Researcher: This site on the CHRD domain-containing protein from Tellurirhabdus is mostly loops, mixing nonpolar patches with charged groups. How can a 76-residue minibinder cover the former while satisfying the latter?

The target is: MKKRFAFFLPALLASTLMLSSCTNDDAPDKRENVEFEATINSSQTIPRTTTPGTGTFAGSYNKNSKTLTYTVTYSGLTPARGGLYSMADLTTQVGPRQVPFNTVATSPIQGTVRLSQQQENYLFDNQMYVNLTTGPENAPTGAIRGNIRAKTY

The starting binder is: DERLFRQSTAHVRRFRELYEAGTLTEDDRRELLERGRELYARLMEAVANGPNPYTDAFPSLAGIIAEILEILRAMQ

Predicted complex (target, then binder):
Amino acid sequence: MKKRFAFFLPALLASTLMLSSCTNDDAPDKRENVEFEATINSSQTIPRTTTPGTGTFAGSYNKNSKTLTYTVTYSGLTPARGGLYSMADLTTQVGPRQVPFNTVATSPIQGTVRLSQQQENYLFDNQMYVNLTTGPENAPTGAIRGNIRAKTY
Amino acid sequence: DERLFRQSTAHVRRFRELYEAGTLTEDDRRELLERGRELYARLMEAVANGPNPYTDAFPSLAGIIAEILEILRAMQ
Repeated sequence: MKKRFAFFLPALLASTLMLSSCTNDDAPDKRENVEFEATINSSQTIPRTTTPGTGTFAGSYNKNSKTLTYTVTYSGLTPARGGLYSMADLTTQVGPRQVPFNTVATSPIQGTVRLSQQQENYLFDNQMYVNLTTGPENAPTGAIRGNIRAKTY
Repeated sequence: DERLFRQSTAHVRRFRELYEAGTLTEDDRRELLERGRELYARLMEAVANGPNPYTDAFPSLAGIIAEILEILRAMQ
């Protein structure tokens, strides 16, 4: 006899309001930026690892200018390489580096990049991740990763 | 390097498709084992060529393929 568990999570309240406040007439861009976030750790690496270290990603994307402004923090490792990567698909969840980080030696890592249409699609399709590694031969070992998602409020 | 990346991701998708559908035959298992061993070796060799956008993913792809190989061997 099968044990049947009727467990039901109530539907999420779809209450997120994305409308930015009205700007004045001398502001050149009235922008509804989309905010993106990730926690960065070794439990998200593929395969999973036990590399010490944690971090955060915060990005603000302007759909009009196609510009992503981001800040990455980390502690507990000494990265040598990093960037924003695309996933081939949601099955494999790894792929090429799309946005290299120019320097990773100090936290925070900050940058601004104009995304191509394909890179924007990766970002909004949950196919983008941040990765920091202590060396190219050490990925996924010696790496921390964070899958990037749009913030929900 | 892009070709090897595409071949490796196609291999992973093929395995998942057959495995989740419950349609993986013994012939499929043998084919996937042989192909997976080949791709794993090529991925690890290519890592030694130095970093580029595609090769950054190769150790992880090799790890995924190694997990698939373990699953396929356990089905014996």

Modeller: All structures and binding effects here are computed, not measured. Each mutant is compared with the parent sequence, the best design so far.

Researcher: Binder Pro51, in a loop, rests against target Arg81. Does predicted binding rise after Pro51Ala?

Modeller: No, it falls sharply, and no reliable complex emerges. Proline's rigidity may matter in this starting pose.

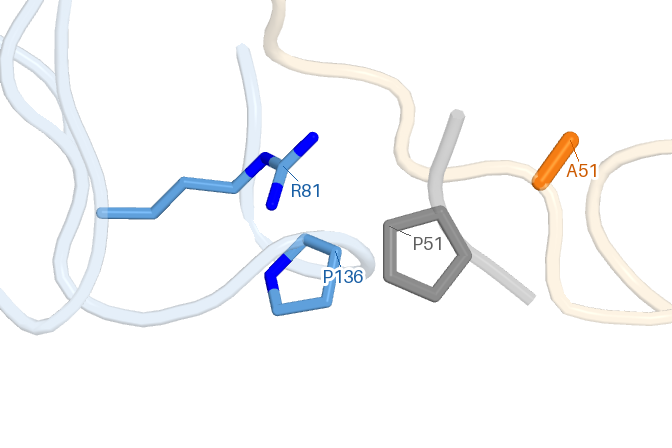
Pro51Ala near target Arg81 and Pro136, with old side chains gray, new ones orange and target residues blue. Only one of the repeated predictions is pictured each time, with dashes for its possible hydrogen bonds; some don't hold up in repeat predictions, and the text doesn't count them.

Researcher: Neighbouring Asn52 grazes target Arg81. Is binding gained or reduced with Asn52Trp?

Modeller: Greatly reduced, in the prediction, with no dependable pose. The loop may not accommodate a bulky indole.

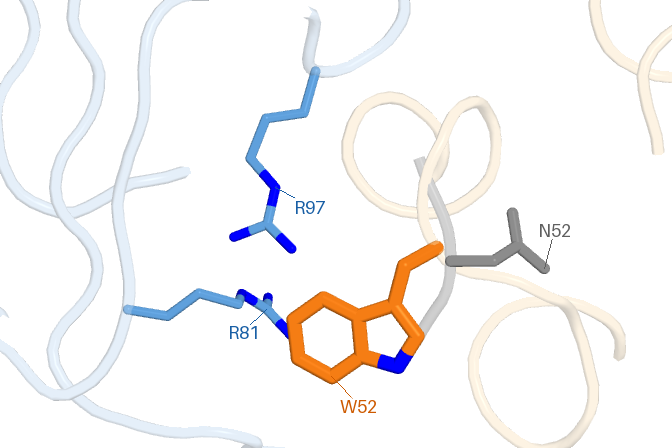
Asn52Trp near target Arg81 and Arg97.

Researcher: In helix 3, Tyr54 lies against target Pro96, while Asp56 salt-bridges target Arg81 and hydrogen-bonds target Tyr85. Imagine Tyr54Phe/Asp56Lys. How would affinity compare?

Modeller: Predicted affinity is far lower, and placement becomes uncertain. Lysine probably repels that arginine, though the lost tyrosine hydroxyl could also matter.

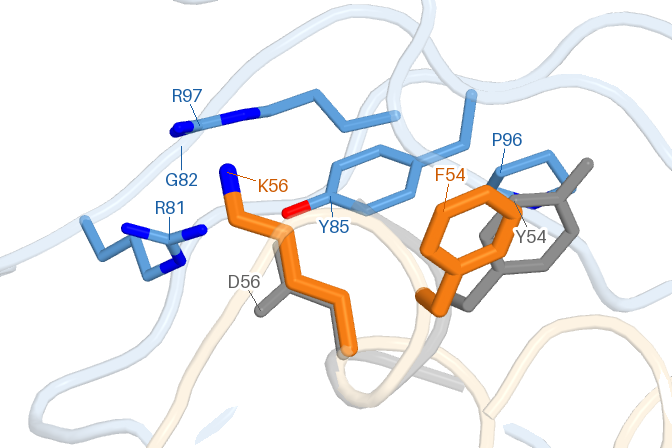
Tyr54Phe/Asp56Lys with target Arg81, Gly82, Tyr85, Pro96 and Arg97.

Researcher: Tyr54 meets target Pro96, and Leu61, on the same helix, meets target Val94. Does Tyr54Arg/Leu61Phe raise binding?

Modeller: No, modelled binding drops steeply, without a credible pose. Either losing a ring against proline or crowding the valine could be responsible.

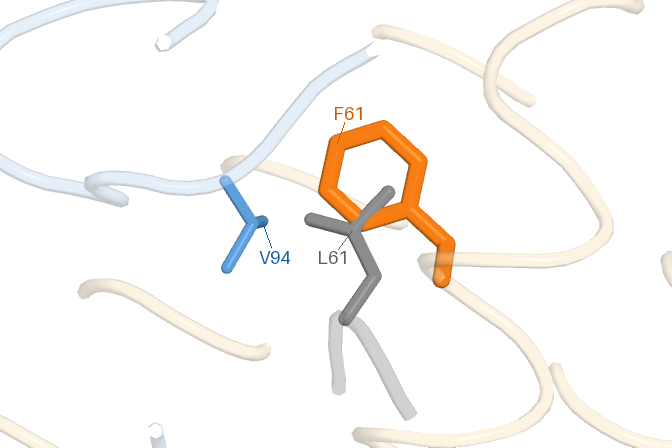
Leu61Phe beside target Val94.

Researcher: Ala57, in helix 3, nestles against target Val94 and Gly95. Is binding gained or reduced with Ala57Ile?

Modeller: The prediction is a large reduction, with no settled complex. A branched side chain probably cannot fit so close to the target's backbone.

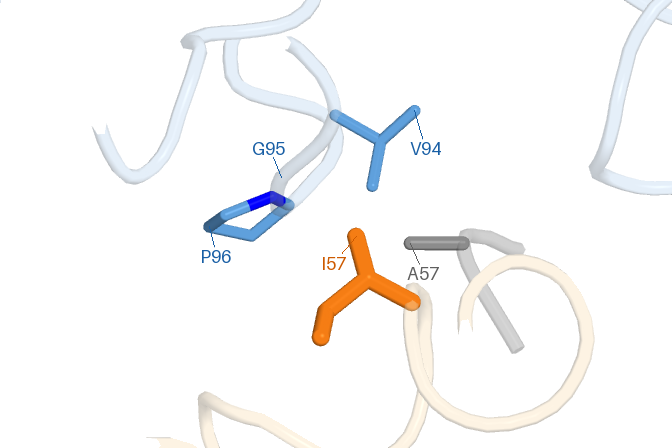
Ala57Ile with target Val94, Gly95 and Pro96.

Researcher: Suppose Asp56, the partner of target Arg81 and Tyr85, changes alone. How does Asp56Pro compare?

Modeller: Expected affinity is much lower, and the pose is unreliable. Proline offers neither the salt bridge nor the hydrogen bond, and may distort the helix.

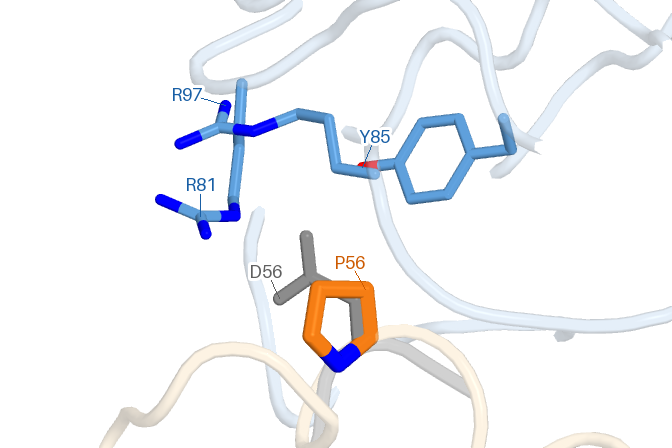
Asp56Pro with target Arg81, Tyr85 and Arg97.

Researcher: His11, in helix 1, has no consistent contact with the target. Does binding rise after His11Phe?

Modeller: Yes, predicted binding rises, and this becomes the parent sequence. Phe11 makes no steady contact either, but the binder shifts. Its Phe5 and Thr9 reach target Asp89, and its Leu61 reaches target Thr92. Phe5 leaves target Pro96, and Thr9 leaves target Ala88 and Thr92. The benefit seems indirect, perhaps through the binder's own packing.

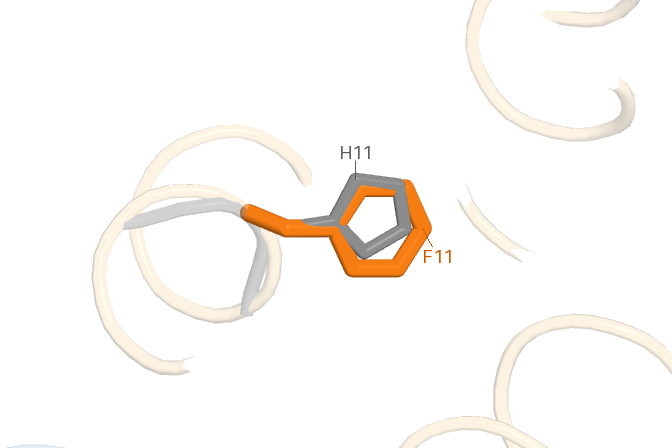
His11Phe, with no target residue close enough to draw.

Researcher: Glu20, further along helix 1, also lacks a steady contact. Is binding gained or reduced with Glu20Arg?

Modeller: Neither; the prediction is about unchanged, so the parent sequence stays. Arg20 finds no lasting partner, although binder Arg16 gains a hydrogen bond to the backbone of target Thr91.

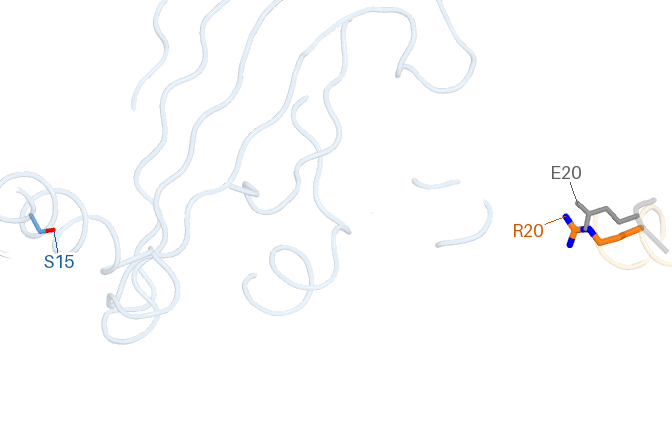
Glu20Arg near target Ser15.

Researcher: In the parent sequence, Arg16 only brushes target Thr91. Imagine Arg16Asp. How would affinity compare?

Modeller: It is predicted to be far lower. Asp16 sits against that threonine, but the pose moves: binder Phe5 loses target Asp89 and Val94, and binder Thr9 also loses Asp89. Added negative charge may be unwelcome near this acidic loop.

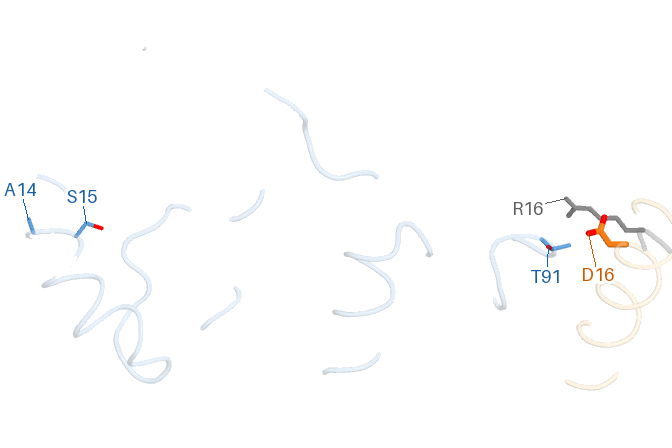
Arg16Asp with target Ala14, Ser15 and Thr91.

Researcher: Glu67, in helix 3, leans on target Pro47. Does Glu67Gln raise binding?

Modeller: No, computed binding stays flat, and Glu67 is retained. Glutamine keeps the contact, suggesting that the charge matters little.

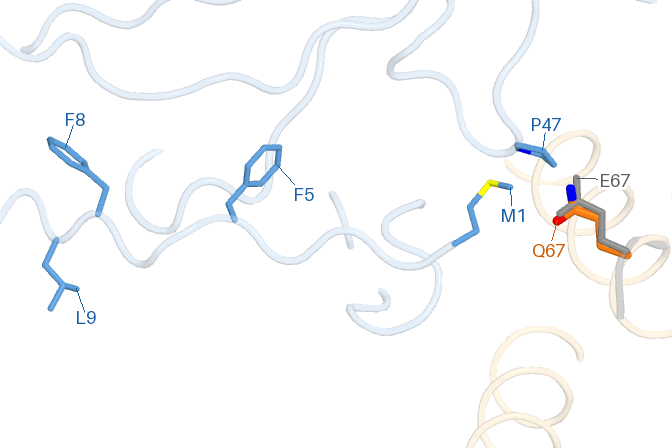
Glu67Gln with target Pro47, Met1, Phe5, Phe8 and Leu9.

Researcher: Loop residue Pro53 makes a backbone-to-backbone hydrogen bond with target Arg97, and Ile64, in helix 3, touches target Ile46, Pro47 and Thr92. Is binding gained or reduced with Pro53Asp/Ile64Leu?

Modeller: Gained, by prediction, and both mutations enter the parent sequence. Asp53 keeps the backbone bond and adds packing and a salt bridge with Arg97, while Leu64 keeps isoleucine's partners. The pose shifts, bringing binder Pro59 against target Ala139. The charge pair is a plausible cause, but neither mutation appears alone.

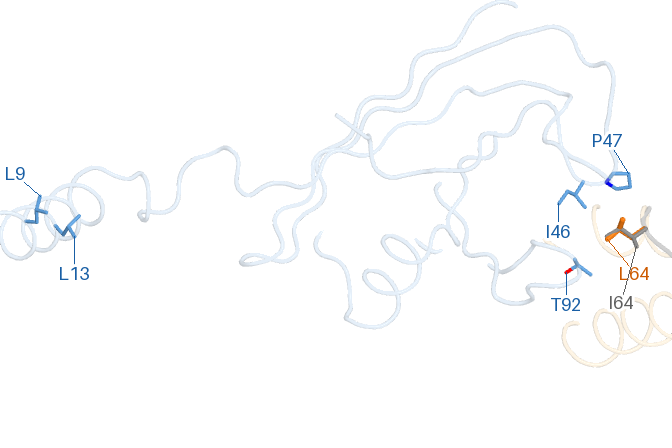
Ile64Leu with target Leu9, Leu13, Ile46, Pro47 and Thr92.

Researcher: Ala21, in helix 1, has no regular target partner. How would Ala21Gly compare?

Modeller: Modelled affinity is comparable, and Ala21 stays. Glycine likewise makes no steady contact.

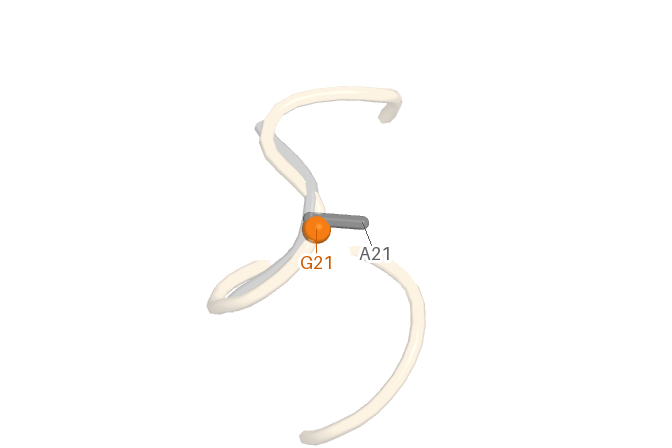
Ala21Gly, with no target residue within drawing range.

Researcher: In helix 1, Phe5 covers target Ala88, Asp89, Val94 and Gly95, and Arg16 now hydrogen-bonds the backbone of target Thr91. Does binding rise after Phe5Thr/Arg16Asn?

Modeller: No, predicted binding falls heavily, with no trustworthy pose. Both replacements are smaller, so lost coverage, lost reach or both could explain it.

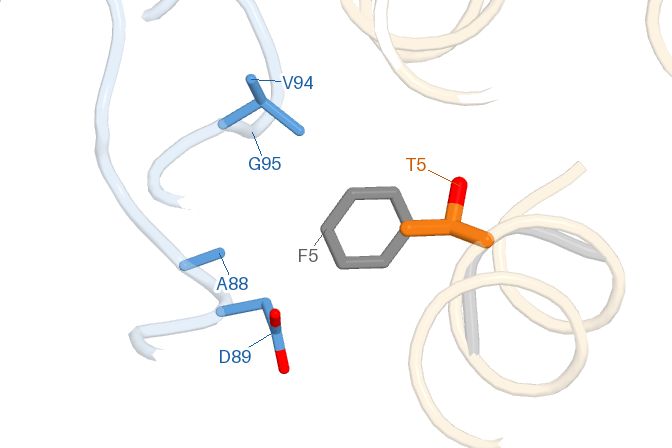
Phe5Thr with target Ala88, Asp89, Val94 and Gly95.

Researcher: Ala57 still adjoins target Val94 and Gly95. Is binding gained or reduced with Ala57Glu?

Modeller: Strongly reduced, according to the model, which cannot place the binder convincingly. Glutamate and isoleucine differ chemically but are both bigger than alanine, pointing to limited room.

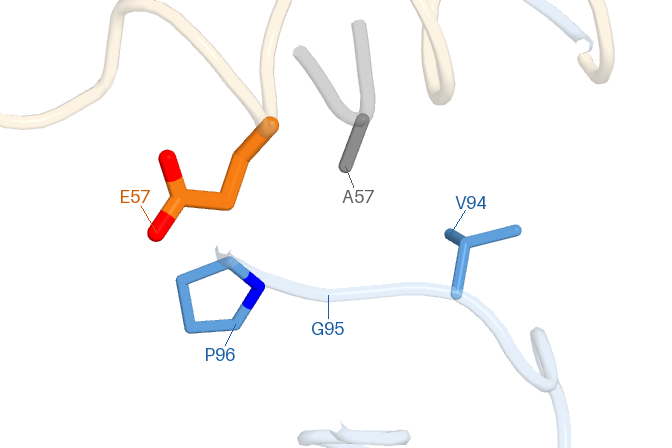
Ala57Glu with target Val94, Gly95 and Pro96.

Researcher: Phe5 spans the target patch from Ala88 to Gly95, and Asp53 pairs with target Arg97. Imagine Phe5Leu/Asp53Pro. How would affinity compare?

Modeller: The predicted affinity is far lower. Leu5 only skims target Gly95 and Pro96, Pro53 keeps just the backbone bond, and binder Leu64 loses target Pro47. Poorer packing and the missing salt bridge may both contribute.

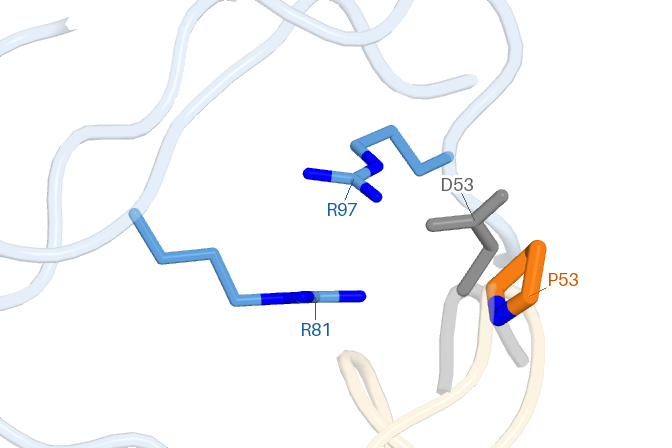
Asp53Pro near target Arg81 and Arg97.

Researcher: Starting from those same Phe5 and Asp53 contacts, does Phe5Arg/Asp53Trp raise binding?

Modeller: No, computed binding plunges, and no pose is convincing. Arginine brings charge to a largely nonpolar patch, and tryptophan cannot form the salt bridge; their effects cannot be separated.

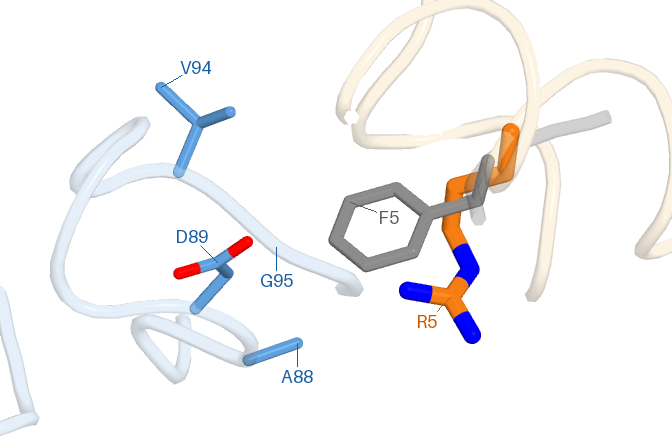
Phe5Arg with target Ala88, Asp89, Val94 and Gly95.

Researcher: In helix 1, Val12 touches target Thr92, and Arg13 salt-bridges target Asp89. Is binding gained or reduced with Val12Glu/Arg13Glu?

Modeller: Reduced, in the prediction, though less severely. Neither glutamate holds a steady contact. Besides losing the valine packing and salt bridge, the mutant may be repelled by Asp89.

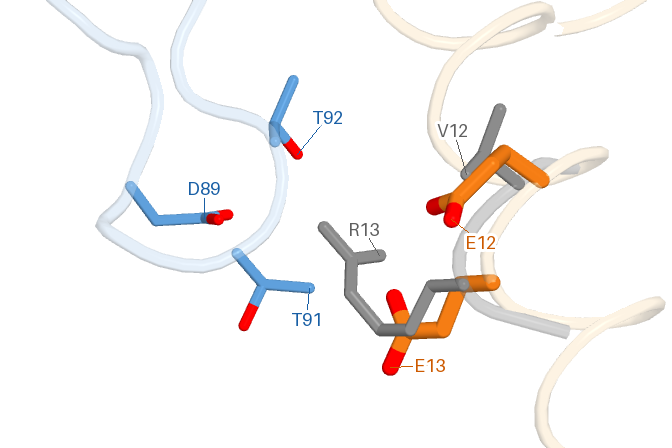
Val12Glu/Arg13Glu with target Asp89, Thr91 and Thr92.

Researcher: Pro59, in helix 3, lies against target Ala139 and Pro140. How would Pro59Ile compare?

Modeller: Expected affinity is higher, making this the parent sequence. Ile59 keeps only Pro140, and the binder repositions. Its Pro51 meets target Glu137, and its Asp56 gains a hydrogen bond to target Thr133 while losing packing on target Arg81 and a salt bridge to target Arg97. Binder Ala57 loses target Val94. Removing a helical proline may allow better seating, but these exchanges do not clearly explain the gain.

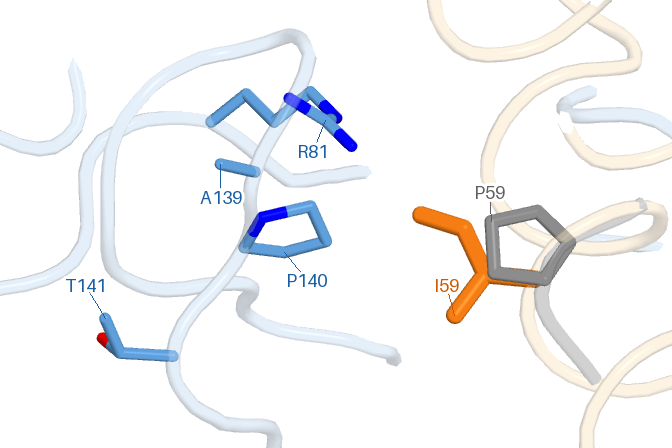
Pro59Ile with target Arg81, Ala139, Pro140 and Thr141.

Researcher: Pro51 now touches target Glu137, and Glu67 still meets target Pro47. Does binding rise after Pro51Ala/Glu67Asn?

Modeller: No, predicted binding stays about level, so neither is kept. Ala51 holds the Glu137 contact and adds a hydrogen bond involving backbone, while the shorter Asn67 hardly reaches Pro47. Pro51Ala was very costly earlier, so its effect apparently depends on the pose or accompanying mutations.

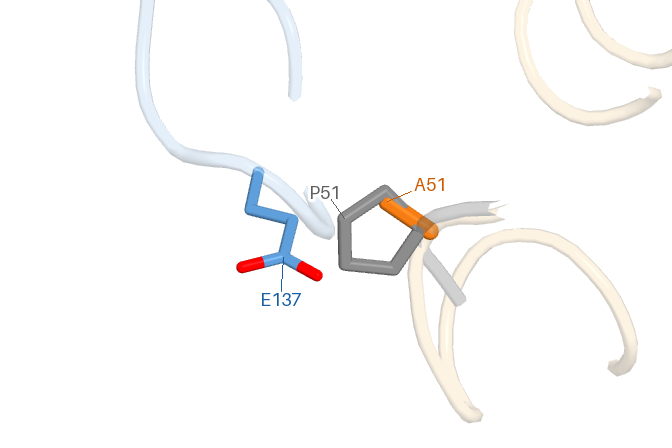
Pro51Ala beside target Glu137.

Researcher: Which design is best overall, and what does this target want?

Modeller: The best carries His11Phe/Pro53Asp/Pro59Ile/Ile64Leu, and is predicted to bind far better than the start, with a confidently modelled interface.

Its sequence is: DERLFRQSTAFVRRFRELYEAGTLTEDDRRELLERGRELYARLMEAVANGPNDYTDAFISLAGLIAEILEILRAMQ

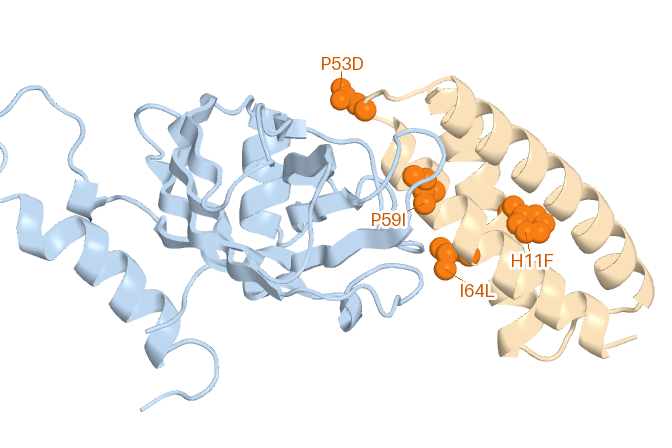
The final complex, with the target pale blue, the binder pale orange and mutated side chains as orange spheres.

The predictions favor nonpolar packing flanked by complementary charges. On the binder, that means aromatic Phe5 over target Ala88, Asp89, Val94 and Gly95, Tyr54 against target Pro96, and small Ala57 against target Gly95. Aliphatic Val12, Leu61 and Leu64 surround target Thr92, Ile59 meets target Pro140, and Phe11 seems to help indirectly.

They favor acidic Asp53 and Asp56 facing target Arg97 and Arg81, with basic Arg13 and Arg16 facing target Asp89 and Thr91. The evidence for positions 5, 12, 13, 53, 54, 61 and 64 comes only from paired mutations. Binder positions 20, 21 and 67 appear tolerant. The predictions advise against bulk at 52 or 57, lysine or proline at 56, and acids on the face of helix 1 that meets the target's Asp89 loop.